# Minibinder design against a Streptomyces inactive transglutaminase

The target is the Streptomyces protein annotated as "inactive transglutaminase fused to 7 transmembrane helices domain-containing protein".

Target sequence: MSERGVRRRRFDTAHLWVTTVTGLVALAISLYNFATLQRTPEIDVHLPHLVRIEPRAPGNSVHVFLQPTISTRIRTEDVEVVTDARLELKPADPGVPTPAFYWNESGAWIYDFDANQVNYNRVADPTPLVVSQDKPQQPTILFHARDWAFRKGRYTGSLVLQRASSGTPVTKRFCIEVSDAALKTFSQAPERAFFELRNDVPGPGPGKKPAASDCYSFH

Starting binder: GEIEFTIEIEVEEDDDDYELELTVEADVDITTGEGLRELMEDVEDAIEDAFEENFGDEVDIQINIYKYGDYVSLSILVRDLDTGNSYFTQVTVS

Predicted complex (target, then binder):
């Protein structure tokens, strides 16, 4: 009785423990697999060394043209849809009004190699961008801010991309620096003139290097 | 004229990270459309050769060119056809 009783209680206890541990491991694996299946595709966003602006657009407005390269980081059969694009510019000087940009249109820059010229063409209204492993996107996005103008100073920029698969947007940060000389040049040019801002050239003056923040500026 | 520059690409292969560094030497006139076209072809060939030599991979390359003043900037997207990864790099030439 006691030897069989002790052995049966130890056996039943060992069986329960093994069953309990196995059940917990199975649950943990199932939760891990479920969480893994809920992952969203990761996308990468890159900006070129060049941003074009139209600082004197019609109606006391400003146009900013961004050309992000949007691709996937990892190999996946999943497709991501960029449903909206937003531009945020925050002036470093609190005395400068914060602009309200919105996505006005999609376009294209047409580079004529033989004429060494570049021109902008309007292509379409804003439209969702489909990004997959074999279909990266390089849109030209025109952002419009009404009743606003650049002033001297630094601006922290954010390109914010909304995704269909997640409520969490993808953000690409950059900066823009506008000098008094740039503003003078902008004011003297015809309305609708485009200007190229670069973050890959040395600053003015001997021995100066580009800012560590890689701000886009007019040179 | 003769130009020389370096392209650096951070590549992920089989969970390892590599820095692919290649030097491009070209005798082209970047002030002309023909020179720019030749430069783009030389860059494409160099990247294709580097991926083949170092990883045995085929690639698809898209280059956007930005010309202004004395500078040419290349924005390069490399899609590795064997891994499905994409890599972005940029270089400025003068």
């Amino acid at each position: 009785m006691s030897e069989r009783g002790v052995r049966r209680r130890r056996f039943d206890t060992a069986h329960l423990w093994v069953t309990t541990v196995t059940g917990l491991v199975a649950l943990a694996i199932s939760l891990y697999n479920f969480a893994t299946l809920q992952r969203t595709p990761e996308i990468d966003v890159h900006l070129p060394h060049l941003v074009r602006i139209e600082p004197r657009a019609p109606g006391n407005s400003v146009h900013v043209f961004l050309q992000p390269t949007i691709s996937t980081r990892i190999r996946t059969e999943d497709v991501e849809v960029v449903t909206d694009a937003r531009l945020e510019l925050k002036p470093a000087d609190p005395g400068v009004p914060t602009p309200a940009f919105y996505w006005n249109e999609s376009g294209a820059w047409i580079y004529d190699f033989d004429a060494n010229q570049v021109n902008y063409n309007r292509v379409a209204d804003p439209t969702p961008l489909v990004v997959s492993q074999d279909k990266p996107q390089q849109p030209t996005i025109l952002f419009h801010a009404r009743d606003w103008a650049f002033r001297k100073g630094r601006y922290t920029g954010s390109l914010v991309l909304q995704r269909a698969s997640s409520g969490t947007p993808v953000t690409k940060r950059f900066c823009i620096e506008v000098s008094d000389a740039a503003l003078k040049t902008f004011s003297q040019a015809p309305e609708r003139a485009f200007f190229e801002l670069r973050n890959d050239v040395p600053g003015p003056g001997p021995g100066k290097k580009p800012a560590a923040s890689d701000c886009y500026s007019f040179h | 004229g003769e130009i020389e520059f370096t392209i650096e690409i951070e590549v992920e292969e089989d969970d390892d990270d590599y820095e692919l560094e290649l030097t491009v030497e070209a005798d082209v006139d970047i002030t002309t459309g023909e020179g720019l076209r030749e430069l783009m072809e030389d860059v494409e060939d160099a990247i294709e050769d580097a991926f083949e030599e170092n990883f045995g991979d085929e690639v698809d390359i898209q280059i956007n060119i930005y010309k202004y003043g004395d500078y040419v900037s290349l924005s390069i997207l490399v899609r590795d056809l064997d891994t499905g990864n994409s890599y972005f790099t940029q270089v400025t030439v003068s």

All structures and binding effects here were computed, and none was measured.

## Helix 1 and strand 5

Step 1 combined the binder swaps G33→E and Q90→E. G33, in helix 1, grazed target F113, while Q90, in strand 5, lay against target P48 and H49 and hydrogen-bonded to the L47 and H49 backbones. The pair scored level with the start and was dropped. In a shifted pose, E33 packed on F113 and E90 traded the L47 bond for one to the H49 side chain, so gains and losses may have cancelled.

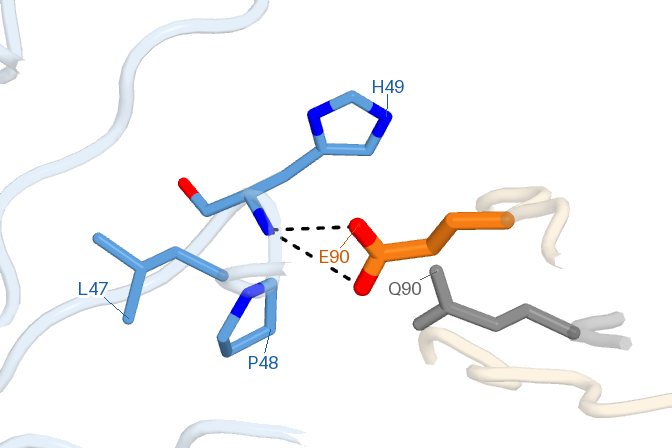
Q90→E beside target L47, P48 and H49, with the old side chain gray, the new one orange and the target blue. Each close-up shows one of several predicted models, with close polar atoms joined by dashes; the discussion ignores those that don't recur across predictions.

Step 2 tried S86→Q in strand 5, where serine only brushed target S71 and T72. It was predicted to be harmless, but was not kept. Glutamine hydrogen-bonded to target T72 and the Q133 backbone, perhaps gaining only enough to pay for ordering a flexible side chain.

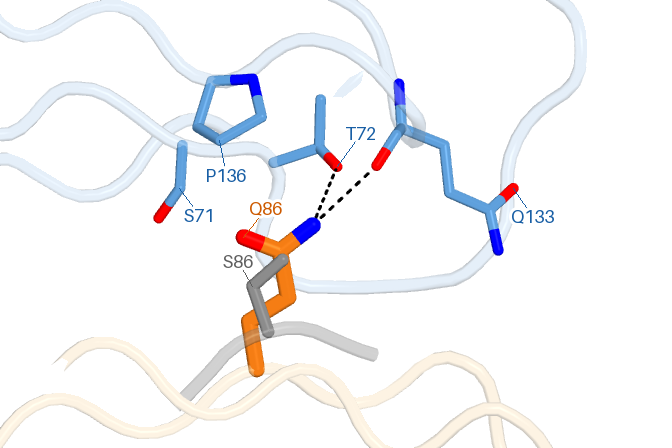
S86→Q with target S71, T72, Q133 and P136.

Step 3, R37→N, replaced a helix 1 residue with no persistent target contact. The score hardly moved, and the start remained the running best. Although the pose shifted, asparagine found no lasting partner either, which probably explains the indifference.

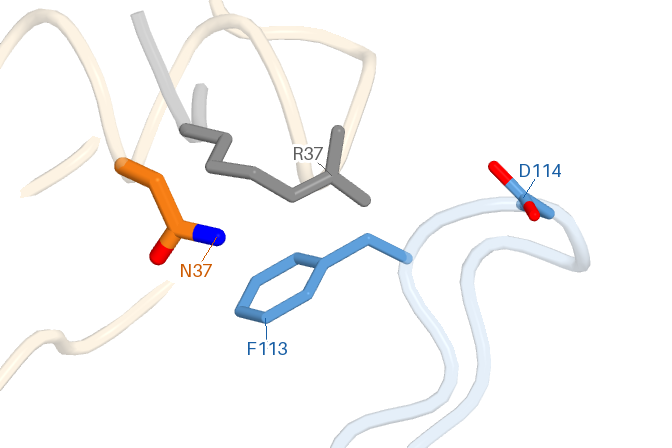
R37→N near target F113 and D114.

## The surface around target R198

In step 4, Y68→W enlarged a strand 3 ring that rested on target R198. It scored about the same as the start and was set aside. Tryptophan also reached target E196 and H219, suggesting that there was room here but little reward for filling it.

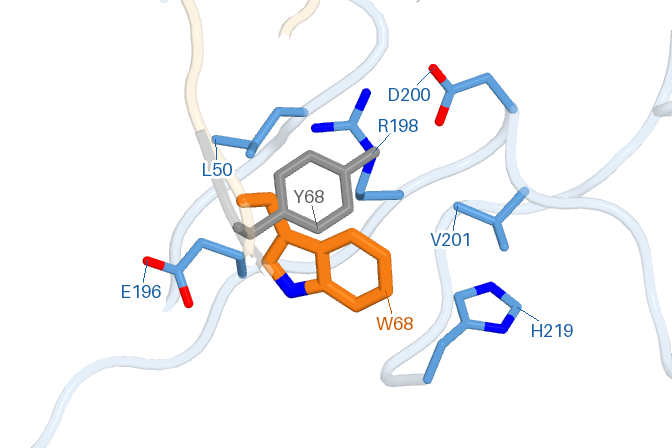
Y68→W with target E196, R198 and H219 among its neighbours.

Step 5 was S73→E, at a strand 4 serine hydrogen-bonded to target R198. This scored far below the start and gave no reliable pose. Glutamate might seem a natural partner for arginine, but it may have been too long for the space, or repelled by nearby target D200.

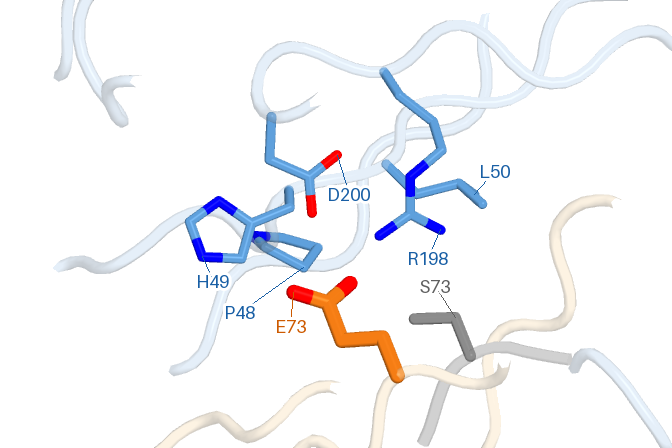
S73→E near target H49, R198 and D200.

## The target loops around R73 and Q133

Step 6 made N85→V in strand 5, where asparagine lightly touched target R73, I74 and R75. The swap was predicted to be harmful, and the complex could not be modelled with confidence. Such faint contacts do not explain the loss, though a branched, nonpolar residue may suit this spot poorly.

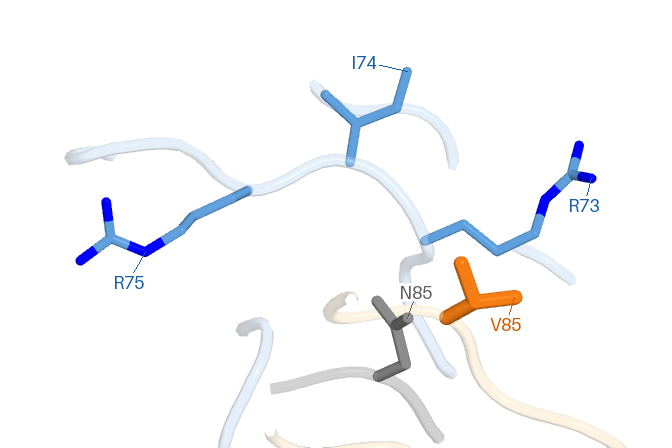
N85→V alongside target R73, I74 and R75.

Step 7 introduced Q62→M in strand 3, at a glutamine that just reached target Q138. It scored above the start and became the running best. Methionine packed on target P136 and Q138, the pose shifted, and binder G84 formed a backbone hydrogen bond with target R75. A flexible nonpolar chain probably fitted against the proline ring better than an amide did.

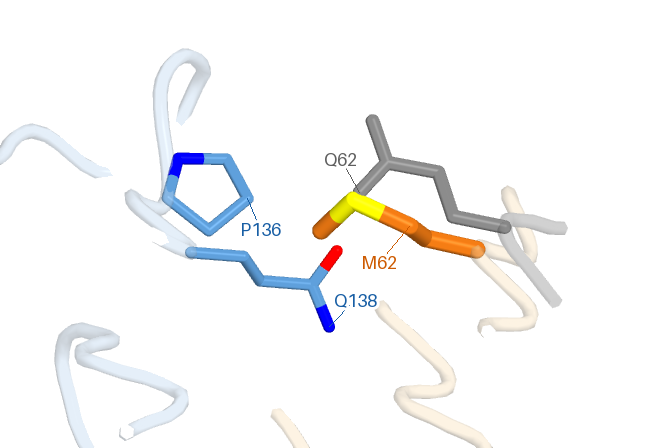
Q62→M with target P136 and Q138.

Step 8 paired L36→M with R79→Q. L36, in helix 1, sat against target F113. R79, in strand 4, by then formed a salt bridge with target D134, packed on Q133 and bonded to its backbone. Together the swaps scored below the running best and were discarded. M36 still met F113, while Q79 kept the backbone bond and touched target P136 but lost the salt bridge. The missing charge was a plausible cause, although neither swap was tested alone.

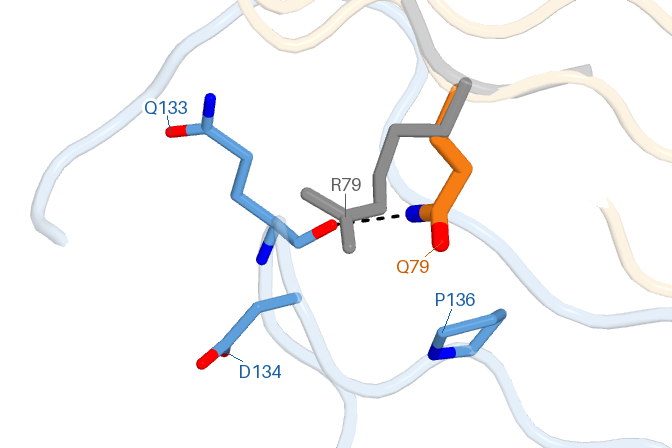
R79→Q with target Q133, D134 and P136.

Step 9, R79→A, changed only that arginine, the partner of target Q133 and D134. The design fell far below the running best and had no dependable pose. Alanine offers neither charge nor hydrogen bonding, whereas glutamine had retained a bond, so a long polar side chain appeared to matter here.

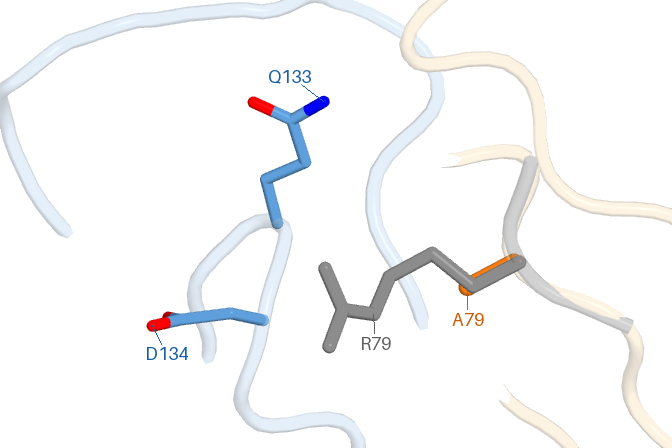
R79→A opposite target Q133 and D134.

Step 10 tested G84→S at the start of strand 5, where glycine shared a backbone hydrogen bond with target R75. The prediction was that this would be harmful. Serine packed on R75, but the backbone bonds to it from both position 84 and binder D82 disappeared. Glycine may have allowed a local conformation that serine disfavored.

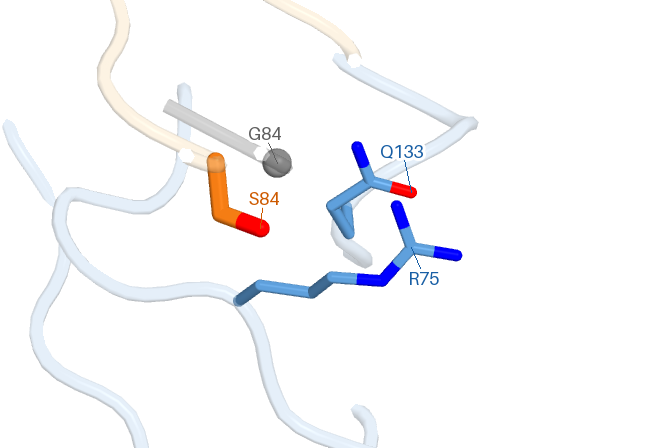
G84→S near target R75 and Q133.

Step 11 was S86→N. In the running best, this serine made a backbone-to-backbone hydrogen bond with target R73. The swap scored far above that design and was carried forward with M62. Asparagine preserved the R73 bond and added bonds to the target T72 and Q133 backbones. The backbones of binder E10, T31 and G33 also bonded to target R73, N116 and F113, respectively, though R79 let go of Q133 and M62 of P136. The short amide probably bridged the two loops more snugly than glutamine had, although that swap was made in an earlier design.

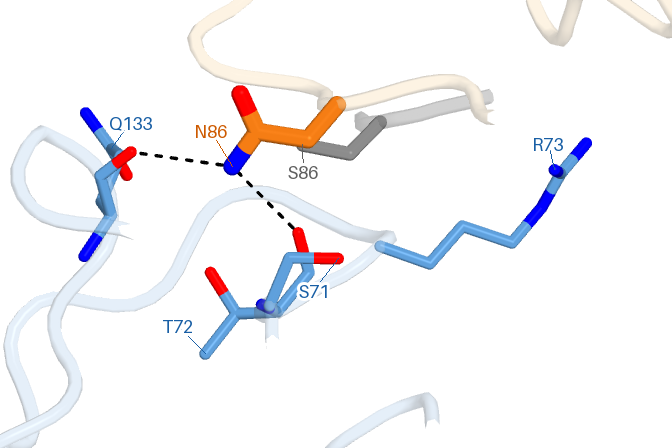
S86→N among target S71, T72, R73 and Q133.

Step 12 joined E10→Q with L77→V. The backbone of E10, in strand 1, bonded to target R73, and L77, in strand 4, covered target T69, S71 and P136. This combination scored below the running best. Q10 scarcely met R73, V77 retained only P136, and the binder's backbone bonds to target N116 and F113 were lost. Either removing a negative charge near arginine or shortening the leucine could have been responsible.

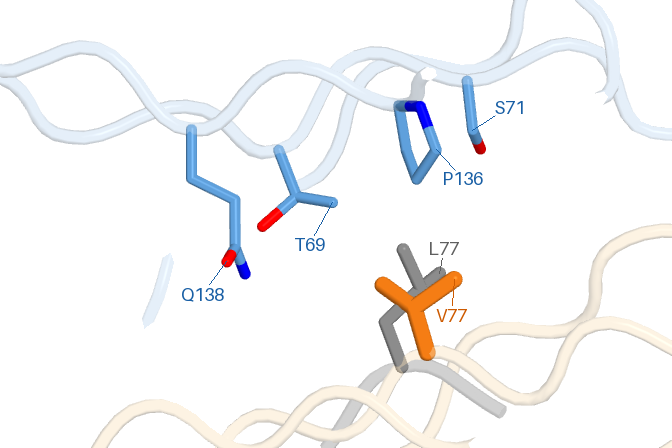
L77→V with target T69, S71, P136 and Q138.

Step 13, N86→H, replaced the asparagine that bonded to target T72, R73 and Q133. It was predicted to be very harmful. Histidine packed on target S71 and Q133 and kept the Q133 backbone bond, but lost those to T72 and R73. The ring probably crowded the backbone pairing, which the smaller serine and asparagine had both allowed.

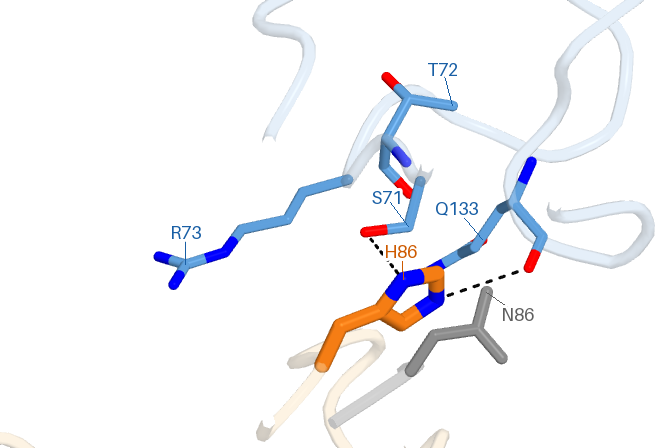
N86→H among target S71, T72, R73 and Q133.

## The sheet facing target Y111, V201 and H46

Step 14 brought together K67→P in strand 3 and Y71→L in strand 4. K67 lay on target Y111, and Y71 on target V201 and P202. The pair scored far above the running best and took its place. P67 stayed on Y111, and L71 touched only V201. Nearby, the binder's Y66 backbone bonded to target R198 and Y68 moved onto V201, while farther away binder E12 met target I74. Proline may have stiffened the strand, or leucine may have made room for Y68, but their contributions could not be separated.

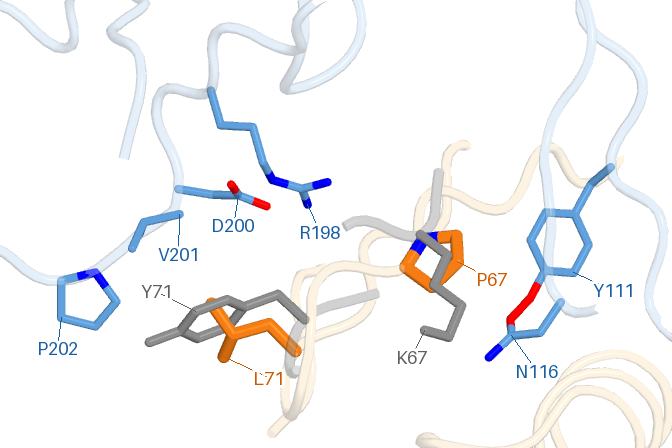
K67→P and Y71→L with target Y111, R198, V201 and P202.

Step 15 made F88→P in strand 5, where the phenyl ring packed on target H46 and T69. The result scored far below the running best. Proline touched only H46, and binder E10 and N86 both lost their backbone bonds to target R73. Besides covering less surface, proline lacks a backbone NH and probably distorted the strand carrying N86.

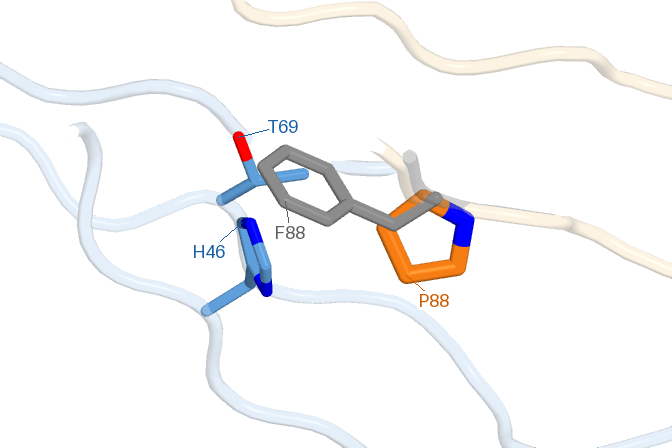
F88→P against target H46 and T69.

## What this target wants from a binder

The best design overall came from step 14. It carried Q62→M, S86→N, K67→P and Y71→L, scored far above the start and had a confidently predicted interface.

Final binder: GEIEFTIEIEVEEDDDDYELELTVEADVDITTGEGLRELMEDVEDAIEDAFEENFGDEVDIMINIYPYGDLVSLSILVRDLDTGNNYFTQVTVS

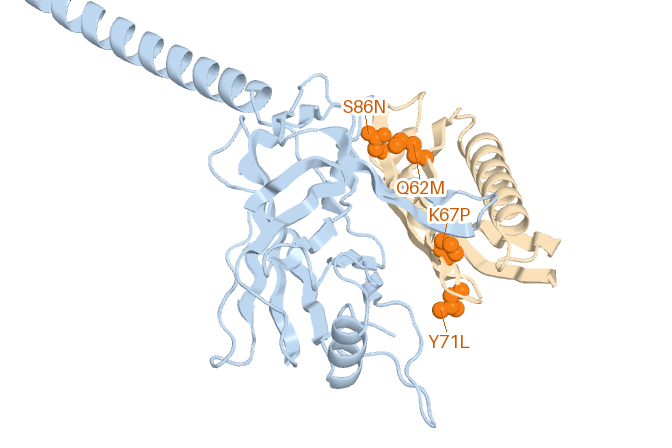
The whole final complex, with the target pale blue, the binder pale orange and the side chains that differ from the start as orange spheres.

The predictions favored a binder whose strand 5 paired with the target backbone at R73. The clearest preference was for asparagine at binder position 86, bridging target T72 and Q133, supported by G84, N85 and an aromatic F88 over target H46 and T69. They also favored methionine at 62 near target Q138, arginine at 79 beside target D134, and a small serine at 73.

P67 against target Y111 and L71 against target V201 were favored as a pair. In the final model, binder L36, R37, M40 and I65 surrounded target F113, L77 lay on target T69 and P136, and Q90 and T92 bonded to target L47 and D200, though the individual value of these contacts was not established.

The predictions argued most strongly against glutamate at 73, alanine at 79, histidine at 86 and proline at 88, and also against serine at 84 and valine at 85. Extra contacts alone, as with W68 or Q86, brought no predicted benefit.